# Antibody recognition of a bacterial SnoaL-like domain

This site on a bacterial SnoaL-like domain-containing protein poses a mixed chemical problem: clustered carboxylates, which are costly to strip of water, lie beside exposed proline and aromatic rings. An antibody Fv has to accommodate both. All structures and binding effects described here are computed predictions, not measurements.

Target sequence: MHPFRSAVEARDAAAVEALLADDVVFVSPVAFPPYPGKAITAAILRGALRVFEDFRYVREIAGERDHALVFEATVGGKQVTGCDFLHLDEDGLIDEVMVMVRPLSGANALAEAMGAQFDQIRREAAAQA

Starting Fv: VH: QVQLVQSGAEVKKPGASVKVSCKASGYTLTRGYINWMRQAPGQGLEWMGWIYARNGETTYADKFQGRVTFTLDTSISTAYMELSRLRSDDTAVYYCARAEKKIRALEYWGQGTLVTVSS VL: DVVMTQSPLSLPVTLGQPASISCRSSQSLLNSKGLNYLHWYLQKPGQSPQLLIYLAEFQLSGVPDRFSGSGSGTDFTLKISRVEAEDVGVYYCMQSFDSRFTFGQGTKLEIK

Backbone model:
Amino acid sequence: MHPFRSAVEARDAAAVEALLADDVVFVSPVAFPPYPGKAITAAILRGALRVFEDFRYVREIAGERDHALVFEATVGGKQVTGCDFLHLDEDGLIDEVMVMVRPLSGANALAEAMGAQFDQIRREAAAQA
Amino acid sequence: QVQLVQSGAEVKKPGASVKVSCKASGYTLTRGYINWMRQAPGQGLEWMGWIYARNGETTYADKFQGRVTFTLDTSISTAYMELSRLRSDDTAVYYCARAEKKIRALEYWGQGTLVTVSS
Amino acid sequence: DVVMTQSPLSLPVTLGQPASISCRSSQSLLNSKGLNYLHWYLQKPGQSPQLLIYLAEFQLSGVPDRFSGSGSGTDFTLKISRVEAEDVGVYYCMQSFDSRFTFGQGTKLEIK
Repeated sequence: MHPFRSAVEARDAAAVEALLADDVVFVSPVAFPPYPGKAITAAILRGALRVFEDFRYVREIAGERDHALVFEATVGGKQVTGCDFLHLDEDGLIDEVMVMVRPLSGANALAEAMGAQFDQIRREAAAQA
Repeated sequence: QVQLVQSGAEVKKPGASVKVSCKASGYTLTRGYINWMRQAPGQGLEWMGWIYARNGETTYADKFQGRVTFTLDTSISTAYMELSRLRSDDTAVYYCARAEKKIRALEYWGQGTLVTVSS
Repeated sequence: DVVMTQSPLSLPVTLGQPASISCRSSQSLLNSKGLNYLHWYLQKPGQSPQLLIYLAEFQLSGVPDRFSGSGSGTDFTLKISRVEAEDVGVYYCMQSFDSRFTFGQGTKLEIK
């Protein structure tokens, strides 16, 4: 079990951030451009913790440097199933977090809820020095 | 916190060599590329090359190929740049800076080392 | 090597007014994942350069919100919404798409 899973389930944002490489890239389930850098990635993950209700991981598939963590949650009254894909660098730090979600109505609800968080996410990322 | 501290100013005669050190603290040296730049008085920044600290791989700008050598001493977290056969137009401030593997931006810079080449 | 061309090379600005600096590359800096390997630096008088904007548009933590970057492919812009006295210095763009990094010539920003 990758420590990211236990950190997220504990809602421990500091523990999640400690697992990220400085040059981690976040790949959004709802926007095409990636978000590069630890500050913005940590802020996005913190925002996601605020948006998802009843969040739980239900399955984990582990490779050498890749982990897939399947989750179930509710956002905006819609049930979602998603997957957090983690890639680990040579030192075992997370250098990519890619998220996919289904169904379409849940993805649309997620896009709306995260969009409403985006100003706060930007401010939190800018405040990290 | 990440810091790069360079060795002090040097005065050299044409034909000599200079070796500038760049000591890293606050990060694992092997996690990135140490880049070397120079800036002649009143001029812009010029990239000289990088060394990948994990395996010692180097890339040099064509202008400096054959005159510059980058080395590492990982036991003291220090990178070195040696420039040989110095000319008066090598007078410049020399900088080291660190780039991460995936983003490749120069976030942390040393304070600079003035090398003066005069007869 | 990738050639980086900045304009203007000299930029006098009145305090409180906006400023805009252009950077053009001789080839695309956009990778297959949609990231542009173009970075902006400021060198204040007597100081080492400092990173402001990475990957064309992402502001480094601690950099004031008045600095923003935009552009894609070969054309990039740095904007300062309201110039302050502390913004004086030389601005450089740099590409790191290729393994051999290259800088623009620099843009000297001065208060007139």

Numbering is sequential along each chain and follows no antibody scheme.

In the starting model, heavy-chain Arg31 forms salt bridges with target Asp89 and Asp91, and heavy-chain Arg54 with target Glu90 and Asp91. CDR-H3 lies against target Asp23, while light-chain Leu35, Tyr54, Leu55 and Phe58 gather around target Pro36. Each mutant is built on and compared with the current lead, initially this Fv.

## The acidic patch and the light-chain rim

Heavy-chain K102M, in CDR-H3, sharply decreases predicted affinity. Lys102 rests against target Asp23 and Asp95, hydrogen bonding to the former through its own backbone and to the backbone of the latter. Methionine has similar reach but no charge or side-chain donor, and the mutant cannot be placed reliably on the target. The ammonium group probably matters here, and lysine stays.

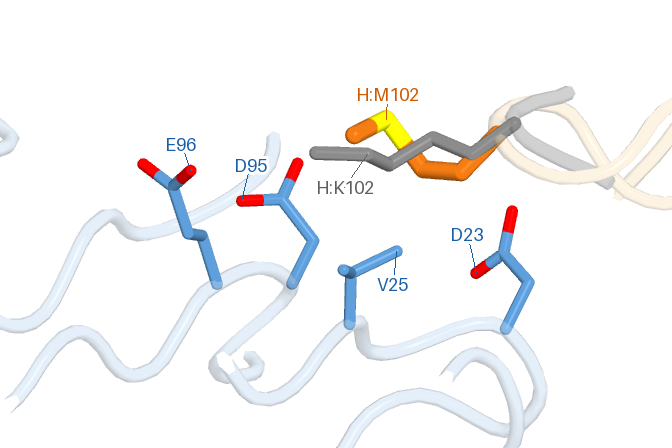
Heavy-chain K102M, with the old side chain in gray, the new one in orange, and target Asp23, Val25, Asp95 and Glu96 in blue. In every panel, a dashed line is a polar contact in that particular model; the text counts only contacts that most of the models share.

Heavy-chain R54Q with light-chain G34I and S61H underperforms badly in silico and is dropped. In the lead, CDR-H2 Arg54 supplies its salt bridges, CDR-L2 Ser61 hydrogen bonds to the backbone of target Ala125 and Gln128, and CDR-L1 Gly34 makes no lasting contact. No dependable binding geometry emerges for the mutant. Lost charge and added bulk are both plausible causes, but they cannot be separated.

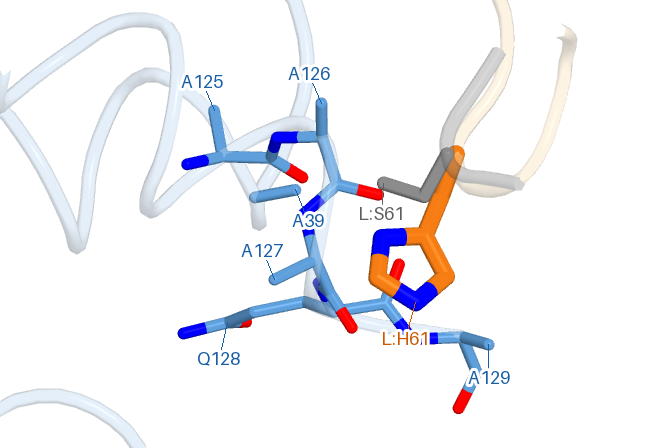
Light-chain S61H, overlaid on the earlier design's pose, near target Ala39, Ala125, Ala126 and Gln128.

Light-chain S32R leaves predicted affinity essentially unchanged. Neither residue at this CDR-L1 position engages the target consistently, so the added charge seems to find no partner. Light-chain Ser61 loses its packing against target Gln128 at no evident cost. The current lead keeps Ser32.

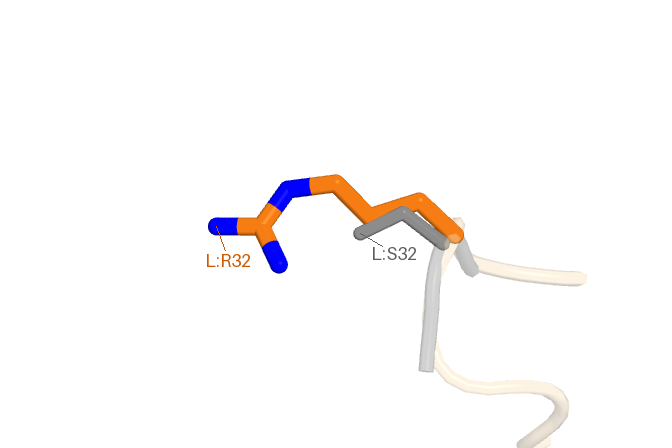
Light-chain S32R, with no target residue near enough to draw.

## The Pro36 surface and the heavy-chain loops

With heavy-chain I103L and light-chain F58W and S99T, the modelled interface improves, and this mutant becomes the current lead. In CDR-L2, Phe58 meets only target Pro36, whereas the larger Trp58 also reaches Tyr35, Ile40 and Arg122. CDR-H3 Leu103 keeps isoleucine's contacts with target Asp23 and Pro36, and CDR-L3 position 99 stays out of the interface. Wider coverage of nonpolar surface by the indole is a likely contributor, although the three mutations are not tested separately.

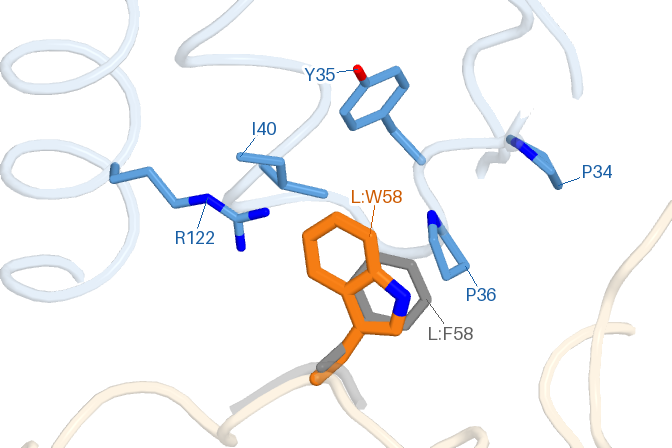
Light-chain F58W beside target Pro34, Tyr35, Pro36, Ile40 and Arg122.

Heavy-chain A53P is predicted to strengthen binding and is carried forward. Neither alanine nor proline at this CDR-H2 position holds a contact with the target, but a salt bridge appears between heavy-chain Arg98 and target Asp22. Proline restricts the backbone and may settle the neighboring loops, an indirect effect that the contacts cannot establish.

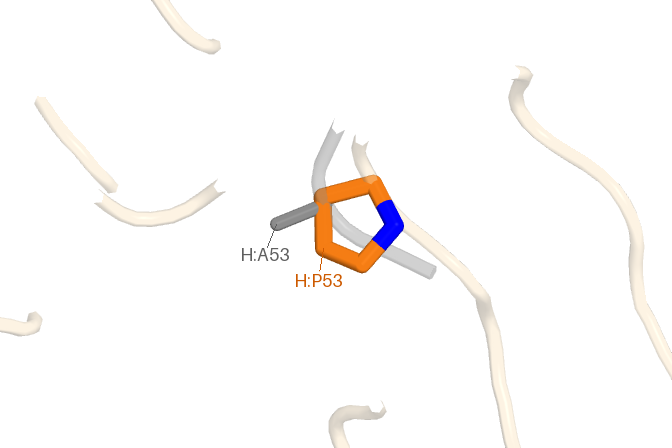
Heavy-chain A53P, with no target residue within drawing range.

Combining heavy-chain L103N with light-chain L35P and S61G gives much lower predicted affinity, so the lead stands. Leu103 ordinarily touches target Asp23 and Pro36, CDR-L1 Leu35 covers target Pro34 and Pro36, and Ser61 bonds to the backbone of target Ala125. The mutant's placement is too uncertain to assign contacts. Removing both leucines may strip Pro36 of hydrophobic cover, while proline and glycine could also reshape their loops.

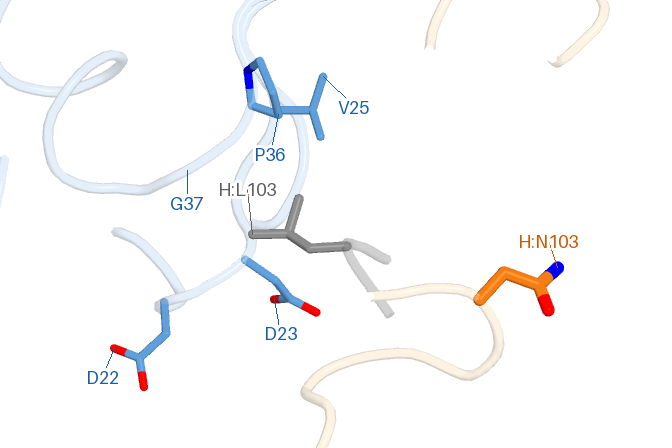
Heavy-chain L103N, superimposed on the earlier design's pose, near target Asp22, Asp23 and Pro36.

Predicted affinity increases with heavy-chain E100S, which joins the current lead. Both glutamate and serine at this CDR-H3 position sit against target Asp23, so no new contact accounts for the gain. Serine probably helps by taking both negative charge and bulk away from that carboxylate.

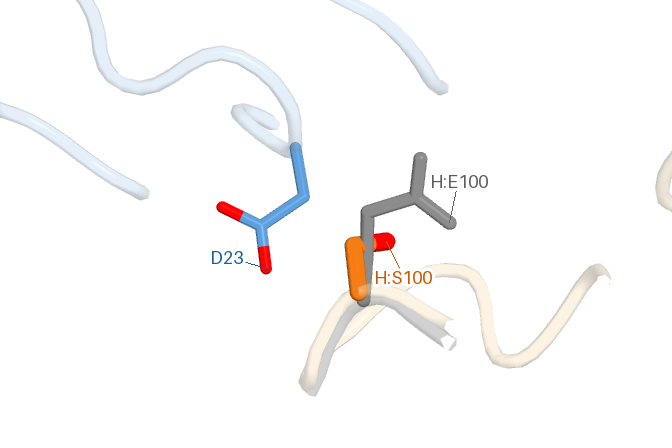
Heavy-chain E100S next to target Asp23.

Heavy-chain L29F performs about as well as the current lead in silico and is not adopted. This CDR-H1 position has no persistent target contact with either side chain, and the exchange of one hydrophobic residue for another appears to be tolerated.

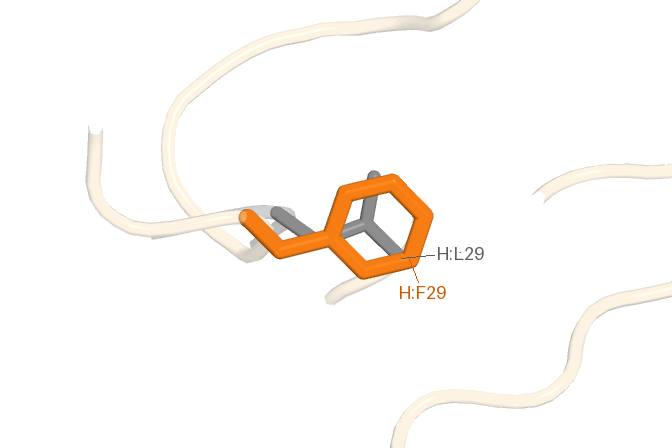
Heavy-chain L29F, with no target residue close enough to show.

The modelled interface deteriorates severely with heavy-chain R31T, S100G and L103N together, and none is kept. The lead uses Arg31 in CDR-H1 to pair with target Asp89 and Asp91, Ser100 to touch target Asp23, and Leu103 to span Asp23 and Pro36. The mutant finds no convincing bound arrangement. L103N has now appeared in two poor combinations, but lost charge or a more flexible CDR-H3 could equally be responsible here.

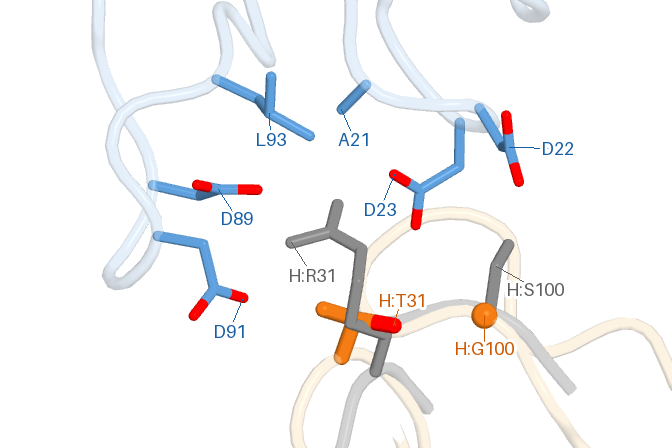
Heavy-chain R31T and S100G with target residues including Asp22, Asp23, Asp89 and Asp91.

## The light-chain face at Pro36 and Glu96

Light-chain W58Y is predicted to weaken binding. In the current lead, Trp58 lies across target Tyr35, Pro36 and Ile40. Tyrosine retains only Pro36 among these, while adding a hydrogen bond to the backbone of target Pro34. That bond apparently does not repay the lost packing, which supports a preference for the broader ring. Tryptophan remains.

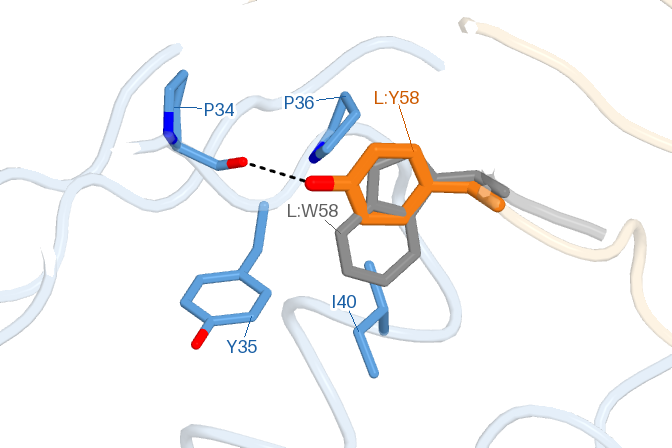
Light-chain W58Y against target Pro34, Tyr35, Pro36 and Ile40.

For light-chain K33I, predicted affinity is far lower. CDR-L1 Lys33 forms a salt bridge with target Glu96 in the current lead, whereas isoleucine only grazes target Pro34. The effects spread: heavy-chain Arg98 loses its bridge to target Asp22, and heavy-chain Lys102 and light-chain Ser61 lose their bonds to the target backbone at Asp95 and Ala125. New links from heavy-chain Tyr52 and Arg54 to target Glu90, and from heavy-chain Lys102 to Glu96, do not compensate. Lys33 may help hold the whole Fv in register, and it is retained.

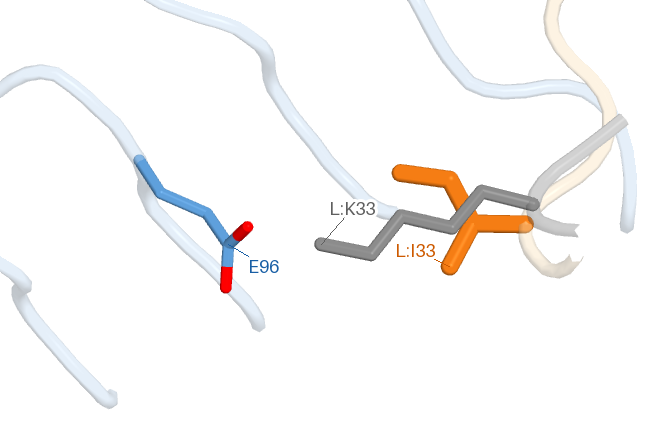
Light-chain K33I near target Glu96.

## CDR-H3 at Asp22, Asp23 and Asp95

Heavy-chain K102N with light-chain S32I and G34F greatly underperforms in silico and is set aside. Asn102 preserves hydrogen bonds to target Asp23 and Asp95, but lacks the packing and salt bridge that Lys102 now makes with Asp95. On the light chain, Ile32 stays clear of the target, and Phe34 leans on target Phe32 where glycine merely brushed target Pro34. A need for charge at heavy-chain position 102 would fit both this result and K102M, though the light-chain mutations may contribute.

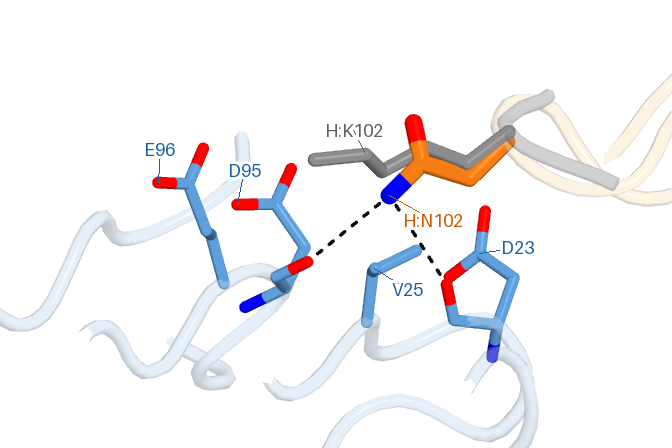
Heavy-chain K102N among target Asp23, Val25, Asp95 and Glu96.

Heavy-chain S100K causes a large decrease in predicted affinity, leaving the lead unchanged. Serine contacts target Asp23 alone; lysine also reaches Asp22 but forms a salt bridge with neither. Light-chain Ser61 meanwhile loses its bond to the backbone of target Ala125. Despite its complementary charge, the long side chain may push the Fv out of position.

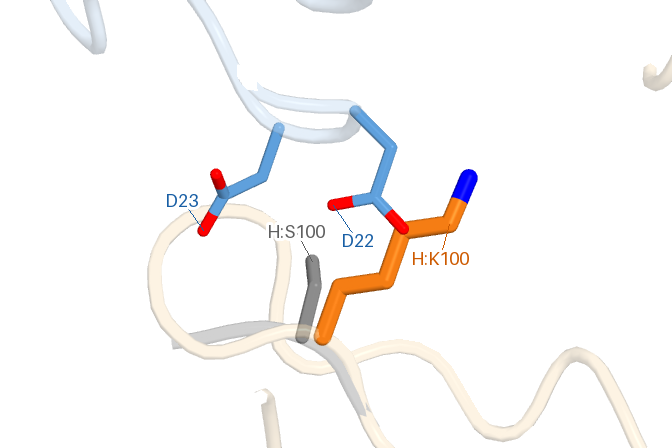
Heavy-chain S100K beside target Asp22 and Asp23.

Heavy-chain S100Y is predicted to weaken binding greatly, so serine stays. Tyrosine keeps the contact with target Asp23 and adds packing and a hydrogen bond to Asp22, while light-chain Ser61 gains contact with target Gln128. These additions do not explain the loss. Since glutamate, lysine and tyrosine all trail serine, limited room is a reasonable inference.

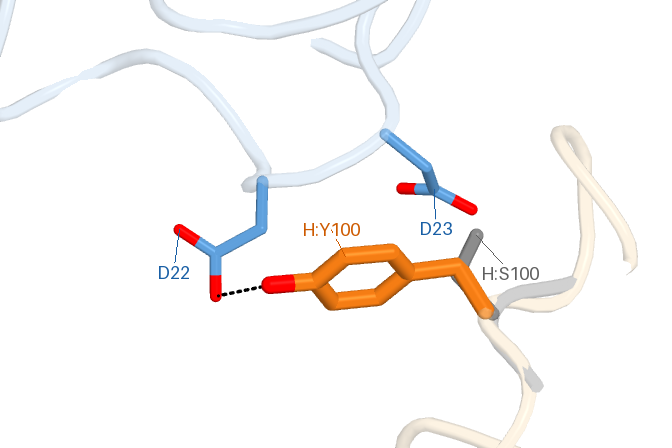
Heavy-chain S100Y beside target Asp22 and Asp23.

## The whole interface

The best design overall carries heavy-chain A53P, E100S and I103L with light-chain F58W and S99T. Its predicted affinity is far higher than that of the starting Fv, and its interface is modelled with confidence.

Final Fv: VH: QVQLVQSGAEVKKPGASVKVSCKASGYTLTRGYINWMRQAPGQGLEWMGWIYPRNGETTYADKFQGRVTFTLDTSISTAYMELSRLRSDDTAVYYCARASKKLRALEYWGQGTLVTVSS VL: DVVMTQSPLSLPVTLGQPASISCRSSQSLLNSKGLNYLHWYLQKPGQSPQLLIYLAEWQLSGVPDRFSGSGSGTDFTLKISRVEAEDVGVYYCMQSFDTRFTFGQGTKLEIK

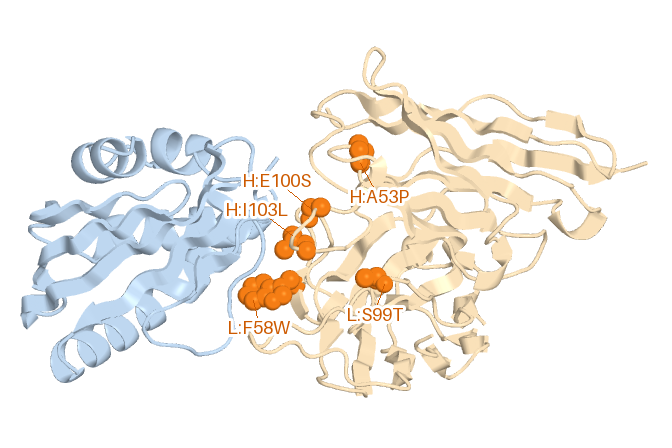
The final complex, with the target in pale blue, the Fv in pale orange and side chains that differ from the start as orange spheres.

The predictions favor positive side chains placed where they can pair with the target's carboxylates. Single mutations make the clearest case for heavy-chain Lys102 at target Asp95 and light-chain Lys33 at target Glu96. Heavy-chain Arg31, Arg54, Arg98 and Lys101 extend this network, although their individual worth is untested. Around target Pro36, the models favor hydrophobic cover, with a broad tryptophan at light-chain position 58 and, less certainly, leucines at light-chain 35 and heavy-chain 103. They also prefer a small, neutral serine at heavy-chain 100 and proline at heavy-chain 53, outside the contact surface. They argue against neutralizing the paired lysines, shrinking the ring at light-chain 58, or placing an acidic or bulky residue, even a positive one, at heavy-chain 100.